# Mutational analysis of a minibinder designed against SUFU

The target is Suppressor of fused protein (SUFU) from Cellulomonadaceae, or possibly one domain of it: MTAPTPHDLARTILAQPPYGRPTYRALTAEDGPPAPGFMITAATPTTSDPQLVAAVPGIRWLVAFMNYTARDISGLTGDLTGSEVAVLPGAVFGAVGSFRPEGAPFDVLVAAEMVREPMPDPVWPADNAGMERMVLEALFAPSLPSTEDPAKYTGPFAWETPQG

The starting design is a helical minibinder of 79 residues: MYEELIEMYKEAFENGLYADANFLLFELFEALIADPNLTEEEREYYRKLAEELKRFMEERGLPTRVAEKLIEALDEKKS

This is the structural model for those sequences.
Amino acid sequence: MTAPTPHDLARTILAQPPYGRPTYRALTAEDGPPAPGFMITAATPTTSDPQLVAAVPGIRWLVAFMNYTARDISGLTGDLTGSEVAVLPGAVFGAVGSFRPEGAPFDVLVAAEMVREPMPDPVWPADNAGMERMVLEALFAPSLPSTEDPAKYTGPFAWETPQG
Amino acid sequence: MYEELIEMYKEAFENGLYADANFLLFELFEALIADPNLTEEEREYYRKLAEELKRFMEERGLPTRVAEKLIEALDEKKS
């Protein structure tokens, strides 16, 4: 026995500051894209490192989450190079746009979180073109290769439309 | 058994931290789905909690789908 209780885990996650930065997840053609407006319905692993998931074999969409309420939980796994950010259930995202990076086998789907309560200002800009530029720059930034396994950040995630 | 999650949820909700409250309800939902040993009393109590959240969210124009899913899951465990 050593697993934290559900309330201890939740307390630990909520103790992390909100992560107002882009995070990313890879989807294959079989997974299909999310709807233009969606609500997260289970904690969703995403990575702060878009280059990690951009190289996933068979990737068709790279979803860029422009977050307010997500939490950087990389320190909780003990992984020195960890990039995991939890997108929390209840978070609502609206489509900003999509684009295909030059030479890429995937479209980038940019979705911005919509919040109804005060949150710290995120680092991402409010305008659509600015958000797309930020993602594109991150995709092509010089960086050290990651040794992290991208499987956690690949595949479908639990979402549904926020209105029935 | 889930009392601390419930207390954390109520505190977040009372303080207007609705994203935190929603997260805590989803965590409660996942834990309850995984628990094979819920008593009928526990099931009914959690069902009432989800109904309360649903009403509060409707009043504020917030998504109610989380509470609806929990109610549905608890009704399915009733057998």
């Amino acid at each position: 026995m050593t697993a934290p209780t559900p309330h201890d885990l939740a307390r630990t996650i909520l103790a992390q500051p909100p992560y107002g930065r882009p995070t990313y997840r890879a989807l294959t053609a079989e997974d299909g894209p999310p709807a233009p407006g969606f609500m997260i319905t289970a904690a969703t692993p995403t990575t702060s490192d878009p280059q990690l998931v951009a190289a996933v074999p068979g990737i068709r969409w790279l979803v860029a989450f422009m977050n307010y309420t997500a939490r950087d939980i990389s320190g909780l796994t003990g992984d020195l190079t960890g990039s995991e950010v939890a997108v929390l259930p209840g978070a609502v995202f609206g489509a900003v746009g999509s684009f295909r990076p030059e030479g890429a086998p995937f479209d980038v789907l940019v979705a911005a979180e919509m919040v109804r309560e005060p949150m710290p200002d995120p680092v991402w800009p409010a305008d659509n073109a600015g958000m797309e530029r930020m993602v594109l720059e991150a995709l092509f930034a010089p960086s050290l290769p990651s040794t992290e396994d991208p499987a956690k950040y690949t595949g479908p995630f639990a979402w549904e439309t926020p209105q029935g | 058994m889930y009392e601390e999650l419930i207390e954390m949820y109520k505190e977040a909700f009372e303080n207007g931290l609705y994203a935190d409250a929603n997260f805590l309800l989803f965590e409660l939902f996942e834990a309850l789905i995984a628990d094979p040993n819920l008593t009928e009393e526990e099931r009914e109590y959690y069902r009432k909690l989800a109904e309360e959240l649903k009403r509060f969210m409707e009043e504020r124009g917030l998504p109610t789908r989380v509470a609806e899913k929990l109610i549905e899951a608890l009704d399915e465990k009733k057998s």

The target site combines a helical face (Pro6, His7, Ala10, Arg11, Ile13, Leu14) with strand residues such as Met39, Gly90 and Val92. Loops add hydrophobic Leu88, Pro89 and Val115, and charged Arg71, Glu117 and Glu160.

All structures here are models, and every binding outcome is a prediction from a modelled interface rather than a measurement. Each trial mutates the best binder so far, called the incumbent, and is compared with it.

## 1. Tyr18His/Asp20Glu

Both mutations lie in the binder's second helix. The starting design has no reliable docked position, so neither original residue has known partners. Predicted affinity falls, and the start remains the incumbent. The variant also fails to dock convincingly, leaving no contacts to interpret.

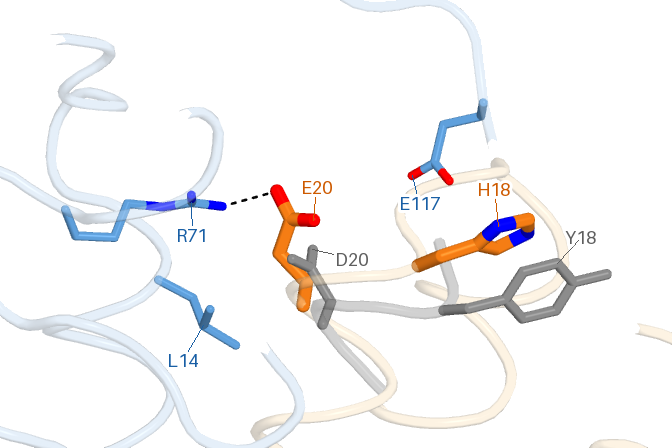
Asp20Glu and Tyr18His near target Leu14, Arg71 and Glu117, with old side chains in gray, new ones in orange and target residues in blue. Dashes in these pictures mark polar contacts in a single prediction; the text counts only contacts that most of the models share.

## 2. Leu17Arg

Binder Leu17, in the loop before the second helix, likewise has no assignable contacts. The mutant scores above the start and becomes the incumbent. A credible pose now appears, with Arg17 grazing target Glu117. Attraction between opposite charges may help orient the binder, although the contact is marginal.

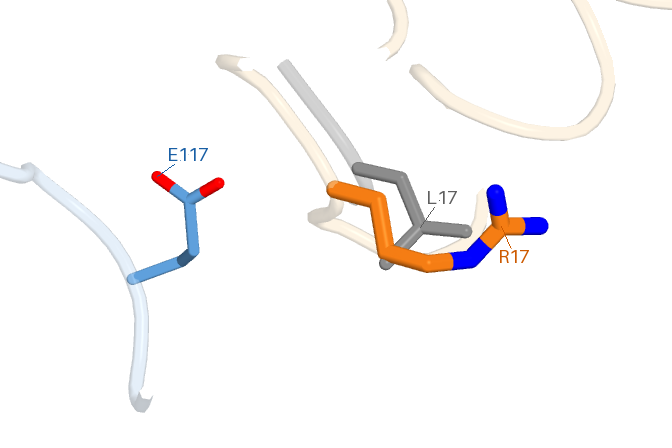
Leu17Arg beside target Glu117.

## 3. Ile6Val/Leu53Ala

These mutations shorten hydrophobic side chains in the binder's first and third helices, neither in persistent contact with SUFU. Predicted affinity rises sharply, and both are kept.

The new residues also stay off the interface. Elsewhere, binder Met8 and Val66 gain packing against target His7 and Met39 respectively, and binder Asn22 hydrogen-bonds to the target Gly90 backbone. Binder Ala19 and Phe26 lose contact with target Thr69 and Gly90. Smaller side chains may let the helices settle differently, but the two contributions cannot be separated.

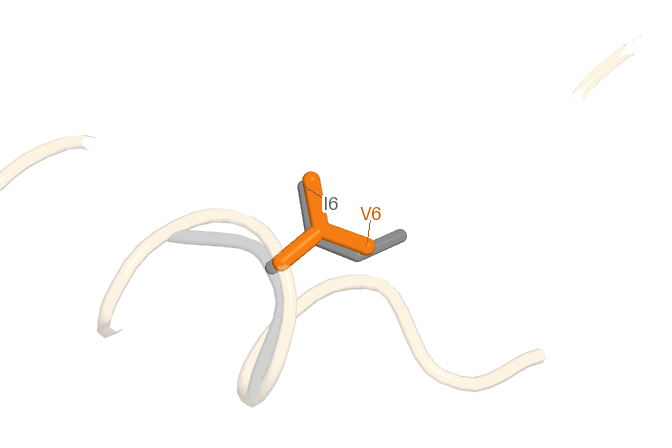
Ile6Val, with no target residue near enough to draw.

## 4. Phe23Tyr/Pro63Leu

Binder Phe23, in the second helix, rests against target Ala10, Ile13, Leu14, Leu88 and Pro89, while Pro63, in a binder loop, meets target Val92. This variant ranks far worse than the incumbent.

The pose shifts, Tyr23 loses target Ile13, and Leu63 makes no lasting contact. A hydroxyl may be unwelcome in this nonpolar patch, or the loop may need proline's rigidity.

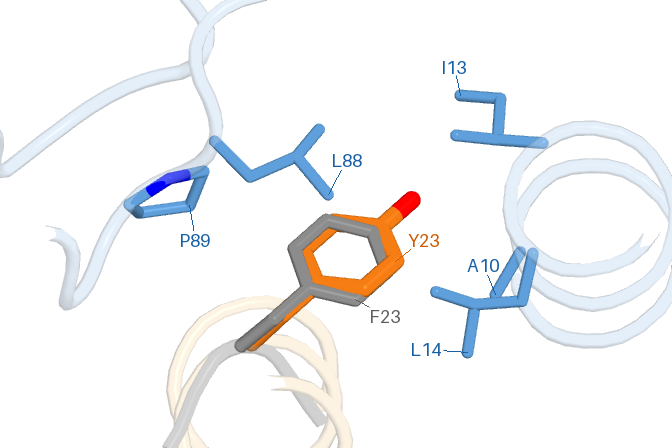
Phe23Tyr among target Ala10, Ile13, Leu14, Leu88 and Pro89.

## 5. Asp20Trp/Glu27Pro

In the second helix, binder Asp20 lies against target Leu14 and forms a salt bridge with target Arg71. Binder Glu27 only brushes target Ala10 and Pro89. Predicted affinity is much lower, and no reliable pose survives. Tryptophan cannot supply the salt bridge and proline tends to break helices, so either could be responsible.

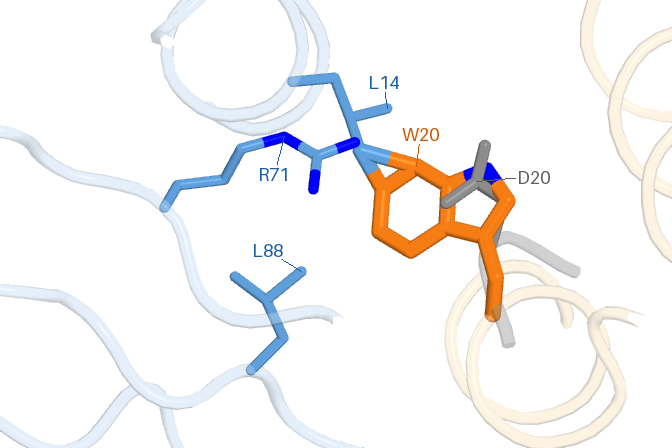
Asp20Trp near target Leu14, Arg71 and Leu88.

## 6. Gly16Tyr/Phe23Met

Binder Gly16 is a loop residue at the fringe of target Glu117, and Phe23 occupies the nonpolar patch. The variant is predicted to bind far more weakly, and its placement becomes uncertain. Flexible methionine may fill the patch poorly, while tyrosine may strain a turn suited to glycine.

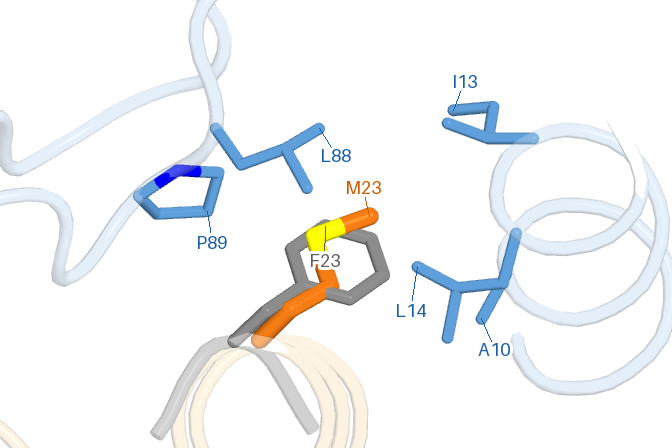
Phe23Met with target Ala10, Ile13, Leu14, Leu88 and Pro89.

## 7. Glu4Asp/Lys69Gln

Binder Glu4, in the first helix, contacts target His7 and pairs with target Arg11. Binder Lys69, in the fourth, pairs with target Glu160. The variant scores below the incumbent.

Asp4 keeps the histidine contact but loses its salt bridge, presumably through shorter reach, and neutral Gln69 offers Glu160 only a hydrogen bond. New packing elsewhere apparently cannot compensate for the lost charge pairs.

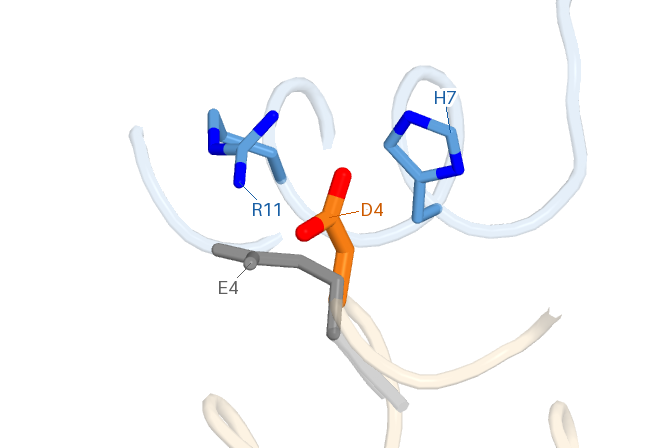
Glu4Asp beside target His7 and Arg11.

## 8. Ala19Gly/Phe56Lys

Binder Ala19, early in the second helix, makes a backbone hydrogen bond to target Glu117. Phe56, in the binder's third helix, has no regular target partner. Predicted affinity rises, and the incumbent takes both mutations.

Gly19 preserves the hydrogen bond, and Lys56 stays off the target. Binder Phe26 gains packing against target Met39 and Gly90, while hydrogen bonds from binder Asn22 to target Gly90 and binder Gly61 to target Arg116 disappear. A small reseating of the second helix could explain the gain, though neither mutation is tested alone.

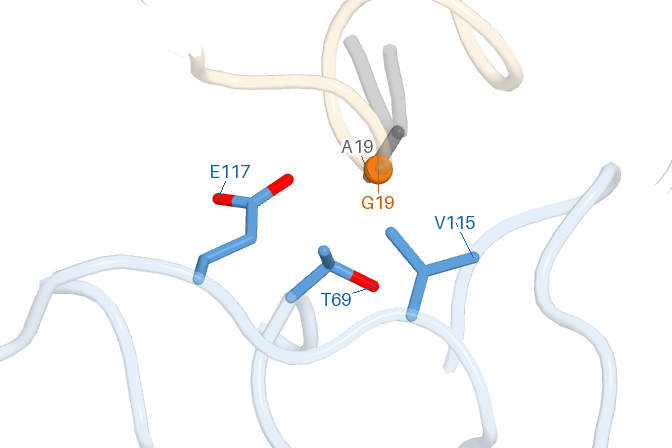
Ala19Gly near target Thr69, Val115 and Glu117.

## 9. Met1Ser/Ile33Lys

Neither the binder's terminal Met1 nor Ile33, in its second helix, consistently touches SUFU. The pair ranks worse than the incumbent.

Ser1 adds a backbone hydrogen bond to target His7, and the bond between binder Asn22 and target Gly90 returns. However, binder Met8 loses target His7, and binder Phe26 loses target Met39 and Gly90. That packing seems worth more than the added hydrogen bonds.

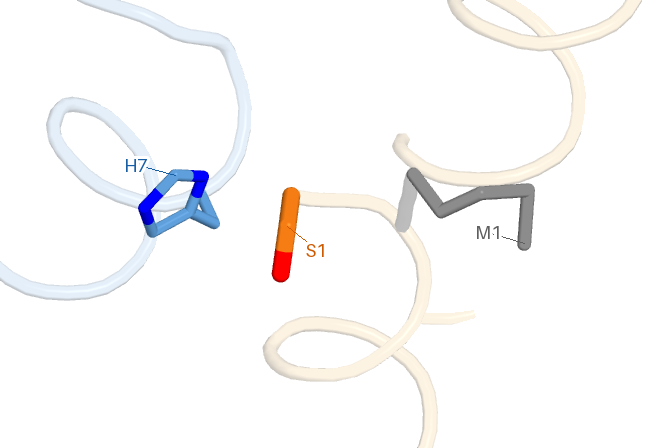
Met1Ser beside target His7, with the old binder superimposed on the new pose.

## 10. Asn22Ser/Phe23Leu

Binder Asn22 lightly touches target Gly90 and Val115, next to Phe23 in its nonpolar patch. Predicted affinity falls steeply.

Ser22 hydrogen-bonds to the target Gly90 backbone. Leu23 keeps target Leu88 but trades Ala10, Ile13, Leu14 and Pro89 for Thr69, Gly90 and Ala91, and binder Glu4 and Met8 lose packing on the target helix. Leucine may be too small to span both helix and loop as the aromatic ring does.

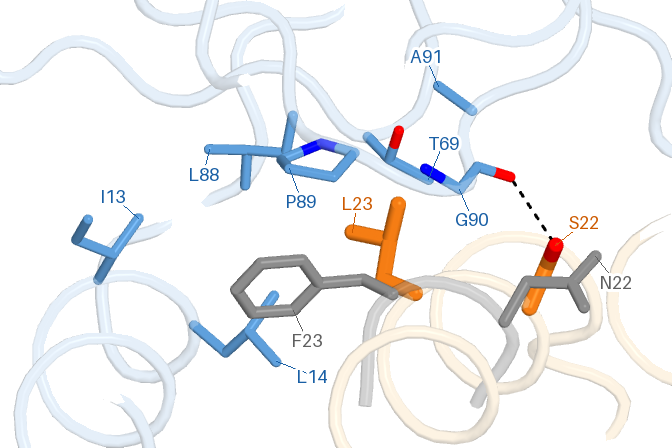
Phe23Leu and Asn22Ser with target Ile13, Leu14, Thr69 and Leu88 through Ala91.

## 11. Lys10Arg/Met57Arg

Binder Lys10 and Met57, in the first and third helices, lack stable target contacts. The variant is predicted to bind more weakly. Neither arginine engages SUFU, and binder Asn22 regains its bond to target Gly90, so the contacts do not explain the loss.

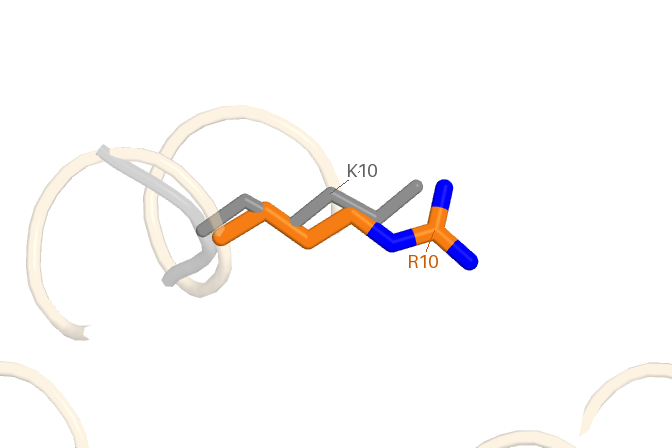
Lys10Arg, with no target residue within drawing range.

## 12. Tyr9Thr/Lys10Arg

Lys10Arg now accompanies a mutation at its first-helix neighbour Tyr9, which also lies off the interface. Predicted affinity is essentially unchanged, and the incumbent stays. Neither new residue holds a target contact. Arg10 thus seems tolerated, which points tentatively to Met57Arg as the liability in trial 11.

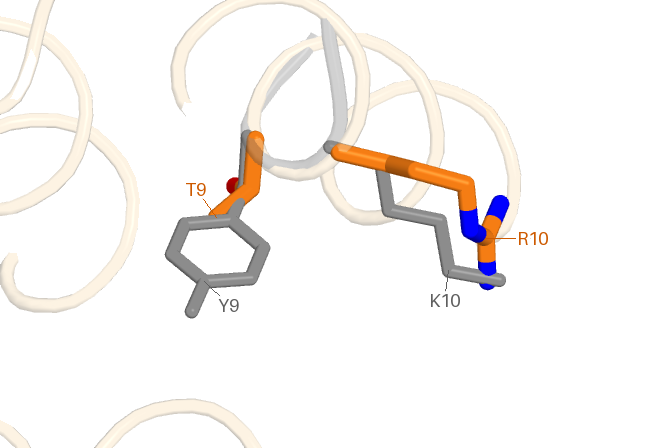
Tyr9Thr and Lys10Arg, with no target residue close enough to show.

## 13. Arg17Leu/Asn22Tyr

Binder Arg17, which skims target Glu117, reverts to leucine, while Asn22, at the edge of target Gly90 and Val115, becomes aromatic. The result scores far below the incumbent.

Leu17 packs against target Pro118 and Tyr22 against target Gly90 and Val115, so added contact alone is insufficient. Trial 2 suggests that losing the arginine contributes, and tyrosine's bulk may add to the cost.

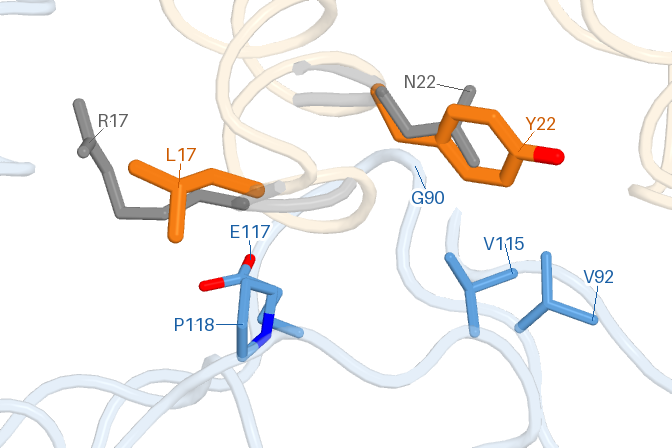
Asn22Tyr and Arg17Leu with target Gly90, Val92, Val115, Glu117 and Pro118.

## 14. Leu24Asn/Lys69Arg

Binder Leu24, in the second helix, covers target Leu14. Binder Lys69 lies against target Met39 and forms a salt bridge with target Glu160. Predicted affinity is far lower.

Asn24 only grazes target Ala10 and Leu14, while Arg69 keeps the salt bridge but loses Met39. Weakened hydrophobic packing at either position is a plausible cause.

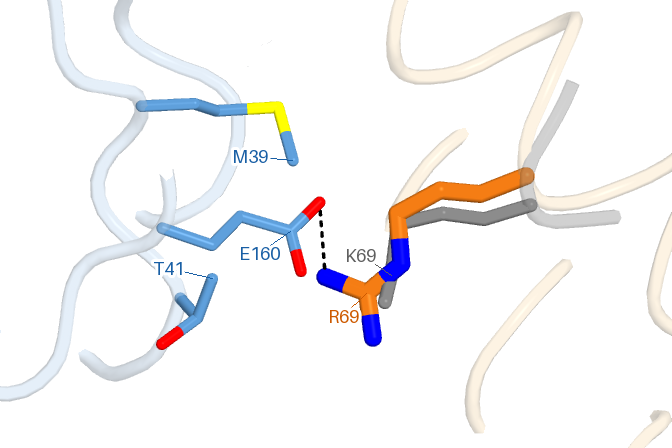
Lys69Arg near target Met39, Thr41 and Glu160.

## 15. Leu24Lys/Glu72Asn

Binder Leu24, the partner of target Leu14, is mutated with fourth-helix Glu72, which scarcely reaches target Gln163. The variant ranks much worse and has no dependable pose. Since Glu72 makes so little contact, the likelier cause is placing a charge against Leu14, near the positive target Arg11.

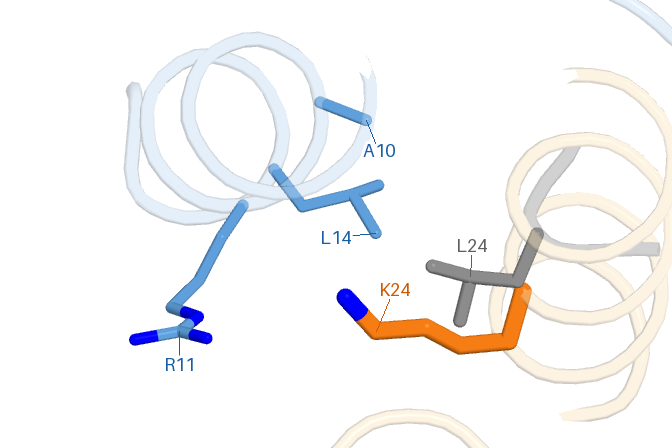
Leu24Lys beside target Ala10, Arg11 and Leu14.

## 16. Asn22His/Phe23Met

These mutations replace binder Asn22, bordering target Gly90 and Val115, and Phe23 in the nonpolar patch. Predicted affinity falls sharply, and docking is again unresolved. Met23 is shared with trial 6, which implicates loss of the phenyl ring without clearing His22.

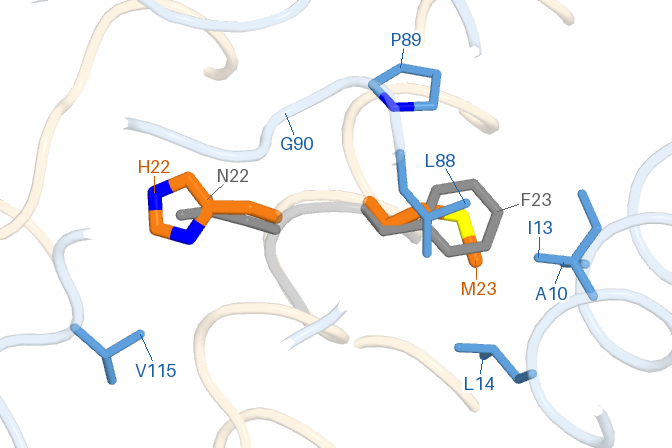
Phe23Met and Asn22His with target Ala10, Ile13, Leu14, Leu88, Pro89, Gly90 and Val115.

## 17. Asp20Glu/Arg65Tyr

Besides contacting target Leu14 and Arg71, binder Asp20 makes a backbone hydrogen bond to target Glu117, whose like charge lies nearby. Binder Arg65, in the fourth helix, packs against target Met39 and Pro162 and pairs with target Glu160. The variant is predicted to bind more weakly.

Glu20 keeps the favorable contacts and escapes the close like charge. Tyr65 packs against target Val92 and Pro162 but loses Glu160 and Met39, and binder Phe26 and Val66 also leave Met39. These losses suggest Arg65Tyr is costly, although Asp20Glu also appears in the lower-ranked variant of trial 1.

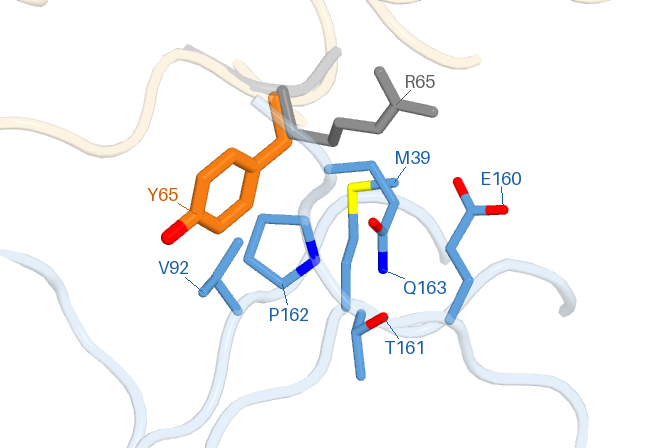
Arg65Tyr with target Met39, Val92 and Glu160 through Gln163.

## The final design and what the site favors

The best design comes from trial 8 and carries Ile6Val/Leu17Arg/Ala19Gly/Leu53Ala/Phe56Lys: MYEELVEMYKEAFENGRYGDANFLLFELFEALIADPNLTEEEREYYRKLAEEAKRKMEERGLPTRVAEKLIEALDEKKS

Its predicted affinity is far higher than that of the start, and its interface is modelled with confidence.

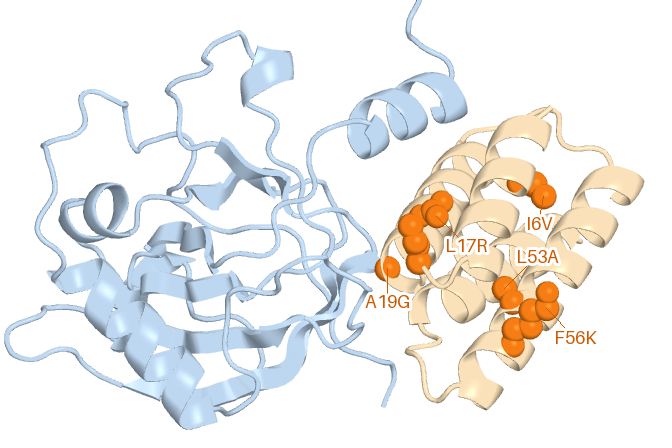
The final complex, with the target in pale blue, the binder in pale orange and side chains that differ from the start as orange spheres.

Although most mutations are tested in pairs, the predictions consistently favor a hydrophobic centre on the binder's second helix. Phe23 spans target Ala10, Ile13, Leu14, Leu88 and Pro89, Leu24 covers target Leu14, and Phe26 meets target Met39, Thr41, Pro89 and Gly90. Binder Met8 extends this packing along the target helix, while Pro63 meets target Val92 and Val115, and Val66 meets target Met39.

Around that centre, the models favor complementary charges: a long acidic side chain at binder position 4 for target Arg11, aspartate at 20 for target Arg71, and Arg65 and Lys69 for target Glu160. Near target Glu117, they favor arginine at binder position 17 and accommodate glycine at 19. Positions off the interface, such as binder 6, 53 and 56, can also matter, probably through helix packing.

The predictions argue against replacing Phe23, making position 24 polar, enlarging Asn22, putting proline within the second helix, or giving up salt bridges and hydrophobic packing for an extra hydrogen bond.